# Tuning an antibody Fv against IscA

Our target is IscA from Clostridiaceae, an iron-binding protein involved in Fe-S cluster assembly. The site spans a short helix, a neighboring loop and the C-terminal end of the sequence shown.

Target sequence: MEVKMDQTTYEYVKKKGGKISIDLMIPKGCCGGSMIPNIIFNHPPEKKMFKFHKLTYEDLEIYVDKVMDFRDNMVELKLKKKMLIKDIELPTLQLL

Starting antibody Fv: VH: QVQLVQSGAEVKKPGASVKVSCKAFGYNFLIYKIHWVRQAPGQGLEWVGWIAPLSGNTRYAQKFQGRVTMTRDTSISTAYMELSRLRSDDTAVYYCARGRYSDDTFAESWGQGTMVTVSS VL: DIQMTQSPSSVSASVGDRVTIACQASQYISRALNWYQQRPGKAPQLLIYAASNLESGVPSRFSGSGSGTDFTLTINSLQPEDFATYYCQQGFTDPWTFGGGTKLEIK

The two are predicted to dock like this:
Amino acid sequence: MEVKMDQTTYEYVKKKGGKISIDLMIPKGCCGGSMIPNIIFNHPPEKKMFKFHKLTYEDLEIYVDKVMDFRDNMVELKLKKKMLIKDIELPTLQLL
Amino acid sequence: QVQLVQSGAEVKKPGASVKVSCKAFGYNFLIYKIHWVRQAPGQGLEWVGWIAPLSGNTRYAQKFQGRVTMTRDTSISTAYMELSRLRSDDTAVYYCARGRYSDDTFAESWGQGTMVTVSS
Amino acid sequence: DIQMTQSPSSVSASVGDRVTIACQASQYISRALNWYQQRPGKAPQLLIYAASNLESGVPSRFSGSGSGTDFTLTINSLQPEDFATYYCQQGFTDPWTFGGGTKLEIK
């Protein structure tokens, strides 16, 4: 599984501590199986660590939940800024 | 109730190919990987690989790389494993299995198995 | 690849006995160790996931323990239907690897 990001995204993750973990969550009050990405700028909790791929992009640590599916088995991270809001998007993530 | 139903037993000659099917019932086929595991007669269990049905992504054990192809048909909720250039030590029961939506580190549901016999 | 060493390869015990099966990983696998029961002519069935969690519908006489490299499956008060082969499996990394199995014979 490969990791891809542009320079702006790289610098943002590095500024946030150089670690990012990505898994899926069900929004509160939601039923029917809809899942959304959940992003934390740290490693996963120790008791859940085994459920994640540990990936490296330069000096960054990227943790991705093994259940997640990405186009071409390649994880792309993309920083998106809208006004005062900054989000990491996952353009290659496959979700229903 | 979750169910994985596999195609029937196959008898093949060395050098041939075999394609085993695994039809899923009772759950959303697209959101669970399908793992393939084989068991030679009187032997233990050996992982072959997995397919992610939504993307079609695959991963194969190194010993099968180049000889195995996993595919799926999402319209009929069916996964396939094709093994080529068969030899006698490929004789085994081939199982499909899936994990849990939140945890793909184990197999929660298993197909009934497909016996593939390779003999001259 | 992570090698899984399972012991004993077979065990003979009576109904009501307590049986312990060991599984050792060649390297650290956290709690990513699972146990399966396989009856003759049948597919494997999940008993224990993540070292110690009992799968739904599995009798409480089954229990699992361990973390890191050393793991144990325990069957308390053995029943006739527990006659089967038991496999451990690591899910920490691909490829999944299985122990060699333990054949449990009743009597």

Numbering runs sequentially along each chain. Every structure here is a prediction, and every verdict on binding comes from scoring the modelled interface, not from measurement.

At the outset, the light chain gathers around target Phe50 on the helix, both chains hydrogen-bond to target Lys66, and the heavy chain reaches target Asp69 and the tail ending at Leu96. Each step mutates the best design so far, which we'll call the reference.

## 1. Heavy-chain Asn28Tyr/Asp103Gln

We begin with heavy-chain Asn28Tyr/Asp103Gln, which ranks far lower than the reference. Beforehand, Asn28 in CDR-H1 only grazes target Leu96, while Asp103 in CDR-H3 forms a salt bridge with target Lys51. The variant cannot be placed reliably. Neutral glutamine cannot keep that bridge, but the bulky tyrosine could equally be responsible.

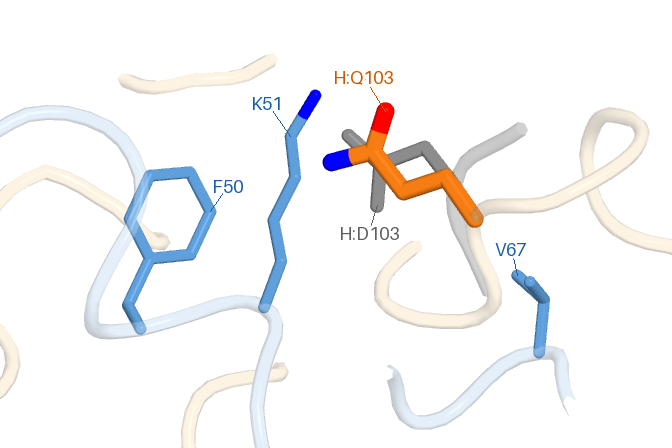
Heavy-chain Asp103Gln is overlaid on the reference pose, with the old side chain gray, the new one orange, and target Phe50, Lys51 and Val67 blue. These views use one predicted model apiece and draw its polar contacts as dashes; the description keeps to bonds found in a majority of the models.

## 2. Light-chain Arg31Asp

Light-chain Arg31Asp is predicted to diminish binding. This CDR-L1 arginine brushes target Lys47 and Phe50, so you might expect an acid to suit the nearby lysine. Yet the variant has no dependable pose, and the contacts don't explain why.

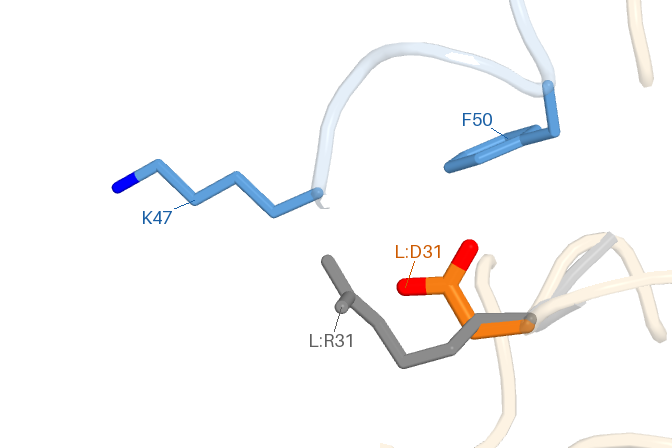
Light-chain Arg31Asp is overlaid on the reference pose beside target Lys47 and Phe50.

## 3. Light-chain Arg31Ser/Phe92Met

Light-chain Arg31Ser/Phe92Met ranks higher, and both mutations enter the reference. Serine keeps a faint contact with target Phe50 and leaves Lys47. In CDR-L3, methionine preserves the backbone hydrogen bond to target Lys66, though not the old ring's packing on Phe50. Smaller or more flexible side chains may accommodate the helix better, but we can't credit either mutation alone.

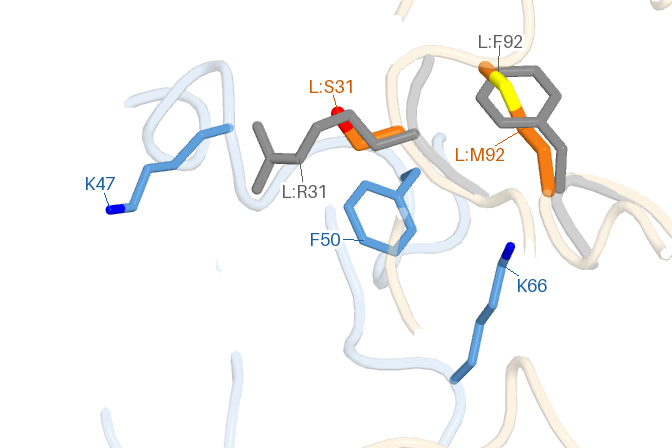
Light-chain Arg31Ser/Phe92Met appears with target Lys47, Phe50 and Lys66.

## 4. Heavy-chain Asn57Asp/Asp104Glu

Heavy-chain Asn57Asp/Asp104Glu is expected to reduce affinity sharply. Asn57 in CDR-H2 hydrogen-bonds to target Asp69 and the Phe70 backbone, and rests against Asn73. Heavy-chain Asp104 merely skims target Val67. No convincing pose survives the pair. Plausibly, replacing the amide removes a hydrogen-bond donor and sets one acid against another, although the longer glutamate may contribute.

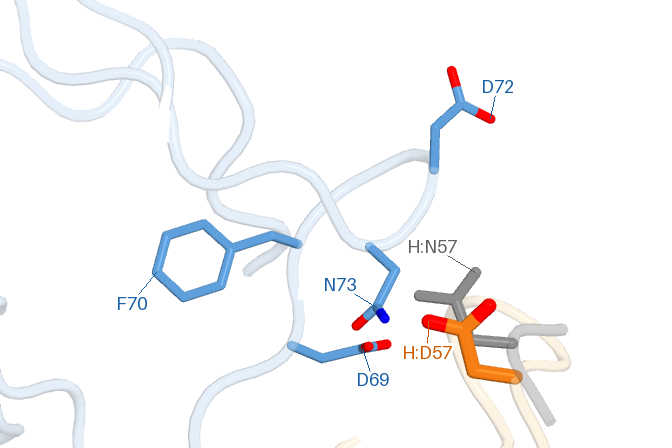
Heavy-chain Asn57Asp is shown with target Asp69, Phe70, Asp72 and Asn73.

## 5. Heavy-chain Lys33Glu/light-chain Thr93Asp

By the score, heavy-chain Lys33Glu/light-chain Thr93Asp is far inferior. In the reference, the CDR-H1 lysine donates a hydrogen bond to the backbone of target Lys66, a residue the CDR-L3 threonine hardly reaches. The variant's placement is uncertain. Glutamate cannot donate that bond, which offers one explanation, but neither mutation is tested separately.

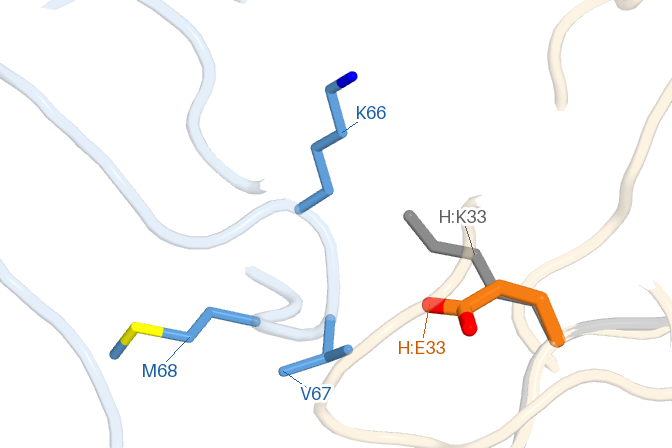
Heavy-chain Lys33Glu is laid onto the reference pose near target Lys66, Val67 and Met68.

## 6. Heavy-chain Leu54Trp/Ser55Thr

With heavy-chain Leu54Trp/Ser55Thr, the design ranks much lower. Leu54 in CDR-H2 lies against target Gln94 and Leu95, while heavy-chain Ser55 hydrogen-bonds to target Asp69 through both backbone and side chain. We get no trustworthy pose afterward. Both replacements add bulk, so crowding is a reasonable guess.

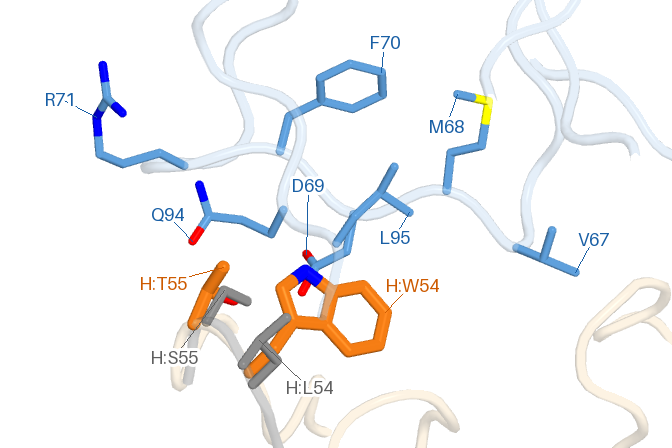
Heavy-chain Leu54Trp/Ser55Thr is superimposed on the reference pose, with target residues including Asp69, Gln94 and Leu95.

## 7. Light-chain Ser31Ala

Light-chain Ser31Ala ranks about level with the reference, so serine stays. Either side chain just brushes target Phe50, suggesting that the hydroxyl contributes little here.

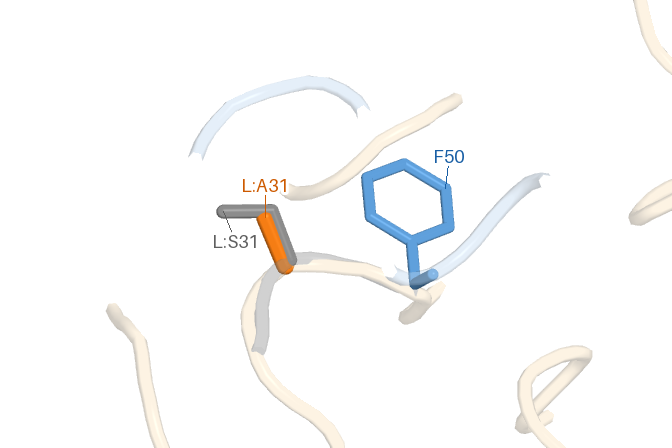
Light-chain Ser31Ala sits beside target Phe50.

## 8. Heavy-chain Asn57His

Heavy-chain Asn57His is predicted to diminish binding greatly. Where asparagine engages target Asp69, Phe70 and Asn73, histidine yields no reliable complex. This time the position is isolated. Histidine can form hydrogen bonds too, so the loop probably needs the compact amide's particular geometry.

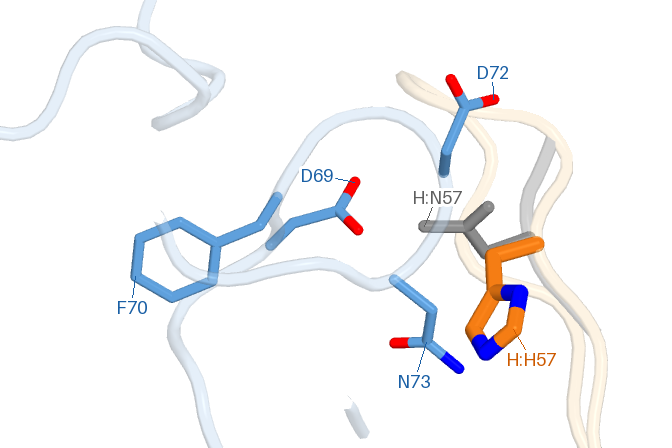
Heavy-chain Asn57His is overlaid on the reference pose among target Asp69, Phe70, Asp72 and Asn73.

## 9. Light-chain Ala32Gly

Light-chain Ala32Gly is expected to enhance affinity, and we carry it forward. Removing the methyl group reduces this CDR-L1 residue's packing against target Phe50 to a glancing touch.

But look elsewhere. Light-chain Tyr28 now leans on target Glu46 and hydrogen-bonds to it. Heavy-chain Ser102 gains a backbone hydrogen bond to target Lys51, while heavy-chain Asp103 loses its salt bridge to that lysine. The extra room or flexibility seemingly lets the helix settle differently.

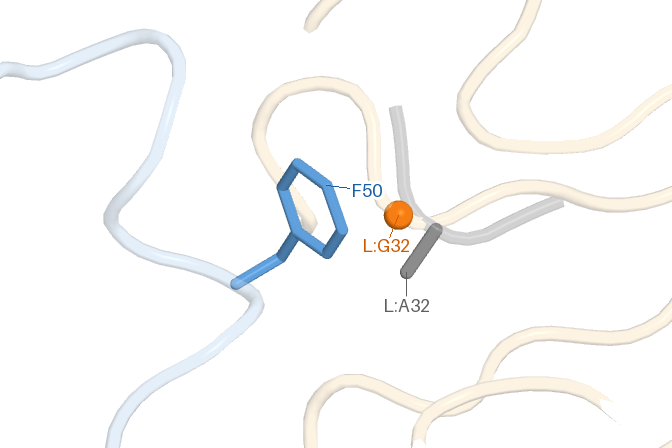
Light-chain Ala32Gly is drawn next to target Phe50.

## 10. Light-chain Ser31Lys/Gly91Asp

Light-chain Ser31Lys/Gly91Asp proves far inferior by the score. By now, light-chain Ser31 rests against target Phe50, and Gly91 in CDR-L3 lightly touches target Phe50 and Lys66. The variant has no clear placement. Either larger, charged side chain could be unwelcome beside that hydrophobic ring.

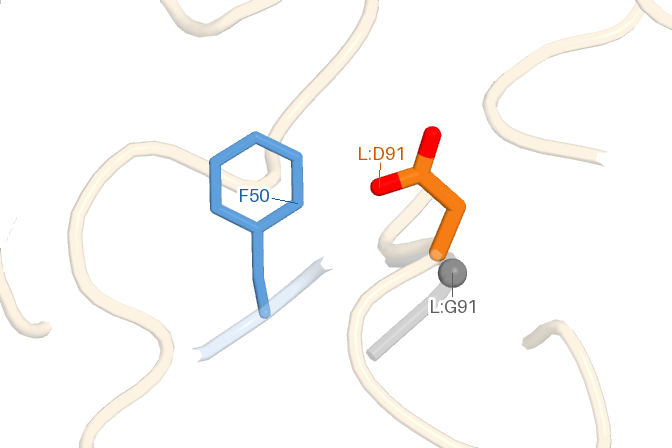
Light-chain Gly91Asp is laid onto the reference pose by target Phe50.

## 11. Heavy-chain Ser102Gly

Heavy-chain Ser102Gly ranks lower. Serine's backbone hydrogen bond to target Lys51 disappears, leaving glycine in marginal contact with target Lys51 and Val67. The heavy-chain Asp103 salt bridge returns without making up the loss. Why would a side chain matter to a backbone bond? Perhaps glycine loosens the CDR-H3 shape that presents it.

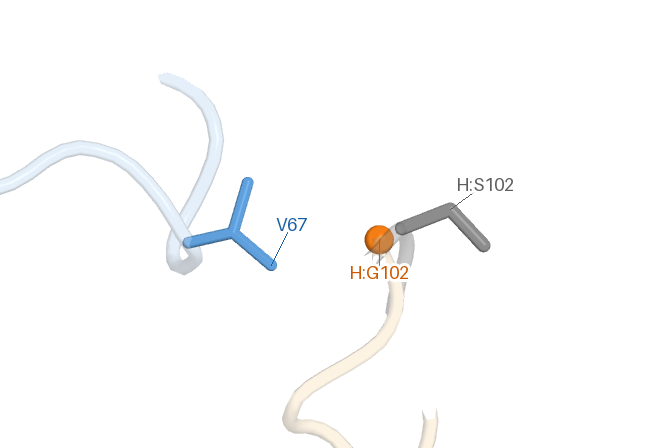
Heavy-chain Ser102Gly appears alongside target Val67.

## 12. Light-chain Gly32Ser/Met92Tyr

Light-chain Gly32Ser/Met92Tyr is expected to reduce affinity severely. In the reference, the glycine skims target Phe50, while the methionine now presses against that ring and keeps its backbone bond to target Lys66. The pair leaves the pose unresolved. Both side chains grow, so they may crowd the same phenylalanine.

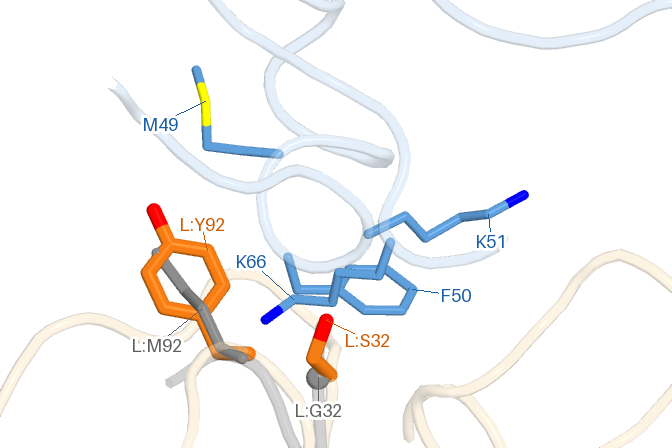
Light-chain Gly32Ser/Met92Tyr is superimposed on the reference pose with target Met49, Phe50, Lys51 and Lys66.

## 13. Heavy-chain Trp50Gln

Heavy-chain Trp50Gln is superior by the score and joins the reference. Neither residue at this CDR-H2 position contacts the target consistently. However, heavy-chain Lys33 gains a hydrogen bond to the backbone of target Met68, and the heavy-chain Thr58 backbone gains one to target Asn73. The effect looks indirect: removing the large indole may let neighboring residues approach the target loop.

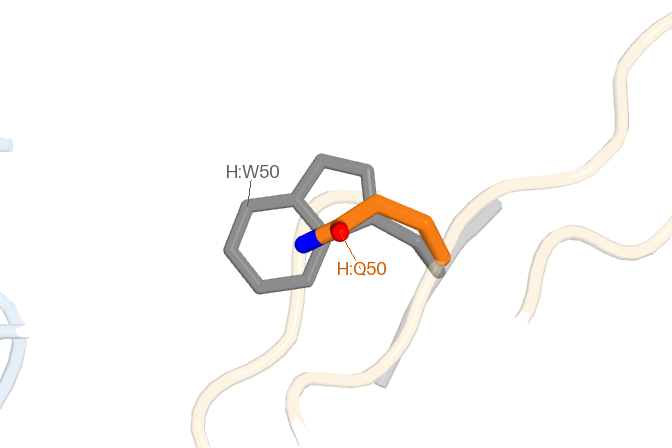
Heavy-chain Trp50Gln is shown with no target residue near enough to draw.

## 14. Light-chain Met92Tyr

On its own, light-chain Met92Tyr is predicted to diminish binding. Tyrosine retains the packing against target Phe50 and the backbone bond to Lys66, and even reaches Met49, so the contacts don't account for the loss. The steeper fall in step 12 hints that light-chain Gly32Ser also hurts, though the reference has since changed.

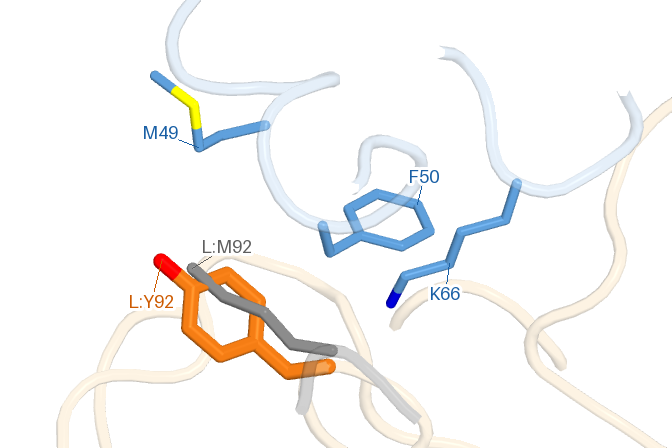
Light-chain Met92Tyr is drawn with target Met49, Phe50 and Lys66.

## 15. Light-chain Met92Asp

Light-chain Met92Asp ranks far lower. Methionine covers target Phe50 and bonds through its backbone to Lys66, whereas aspartate gives no credible pose. Even with a lysine nearby, a short, charged side chain is probably a poor partner for the aromatic ring.

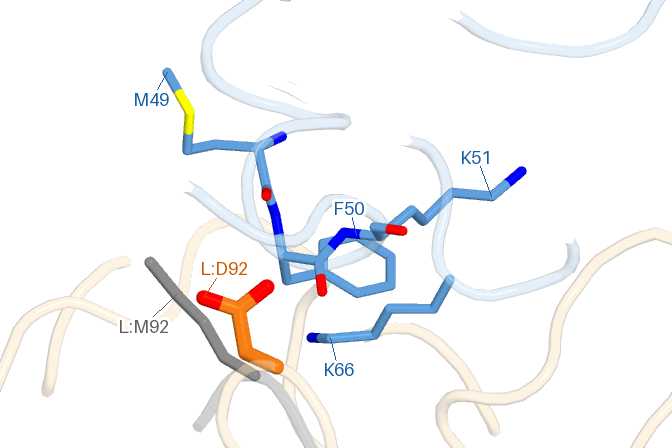
Light-chain Met92Asp is overlaid on the reference pose near target Met49, Phe50, Lys51 and Lys66.

## What IscA wants from a binder

Our best design comes from step 13 and combines heavy-chain Trp50Gln with light-chain Arg31Ser/Ala32Gly/Phe92Met. It ranks far higher than the start, and its interface is predicted with moderate confidence.

Final sequence: VH: QVQLVQSGAEVKKPGASVKVSCKAFGYNFLIYKIHWVRQAPGQGLEWVGQIAPLSGNTRYAQKFQGRVTMTRDTSISTAYMELSRLRSDDTAVYYCARGRYSDDTFAESWGQGTMVTVSS VL: DIQMTQSPSSVSASVGDRVTIACQASQYISSGLNWYQQRPGKAPQLLIYAASNLESGVPSRFSGSGSGTDFTLTINSLQPEDFATYYCQQGMTDPWTFGGGTKLEIK

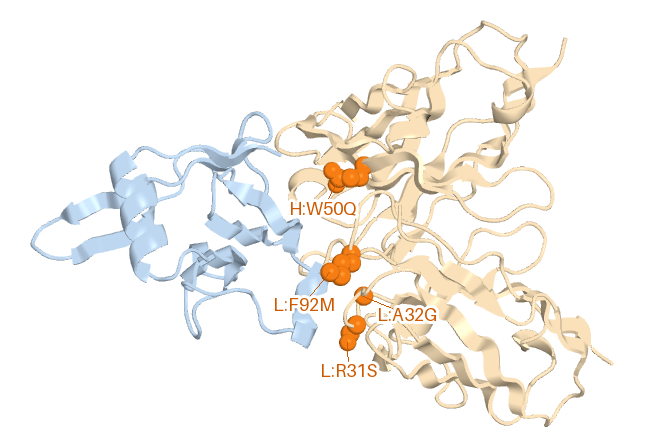
The whole complex shows the target in pale blue, the binder in pale orange, and the side chains changed from the start as orange spheres.

Around target Phe50, the predictions favor small, uncharged light-chain residues: serine or alanine at 31 and glycine at 32, with Gly91 retained. At light-chain 92, flexible, hydrophobic methionine does better than tyrosine or aspartate. Along the same helix, light-chain Tyr28 meets target Glu46, and heavy-chain Ser102, with its backbone bond to target Lys51, is preferred to glycine.

Along the target loop from Lys66 to Asn73, the models favor keeping the hydrogen-bond donors at heavy-chain Lys33, Ser55 and Asn57, although only Asn57 is tested alone. Glutamine is preferred to tryptophan at heavy-chain 50. Aliphatic heavy-chain Leu30, Ile31 and Leu54 cover the target's tail.

The predictions argue against adding bulk or charge beside target Phe50, and against enlarging those heavy-chain donors or turning them into acids.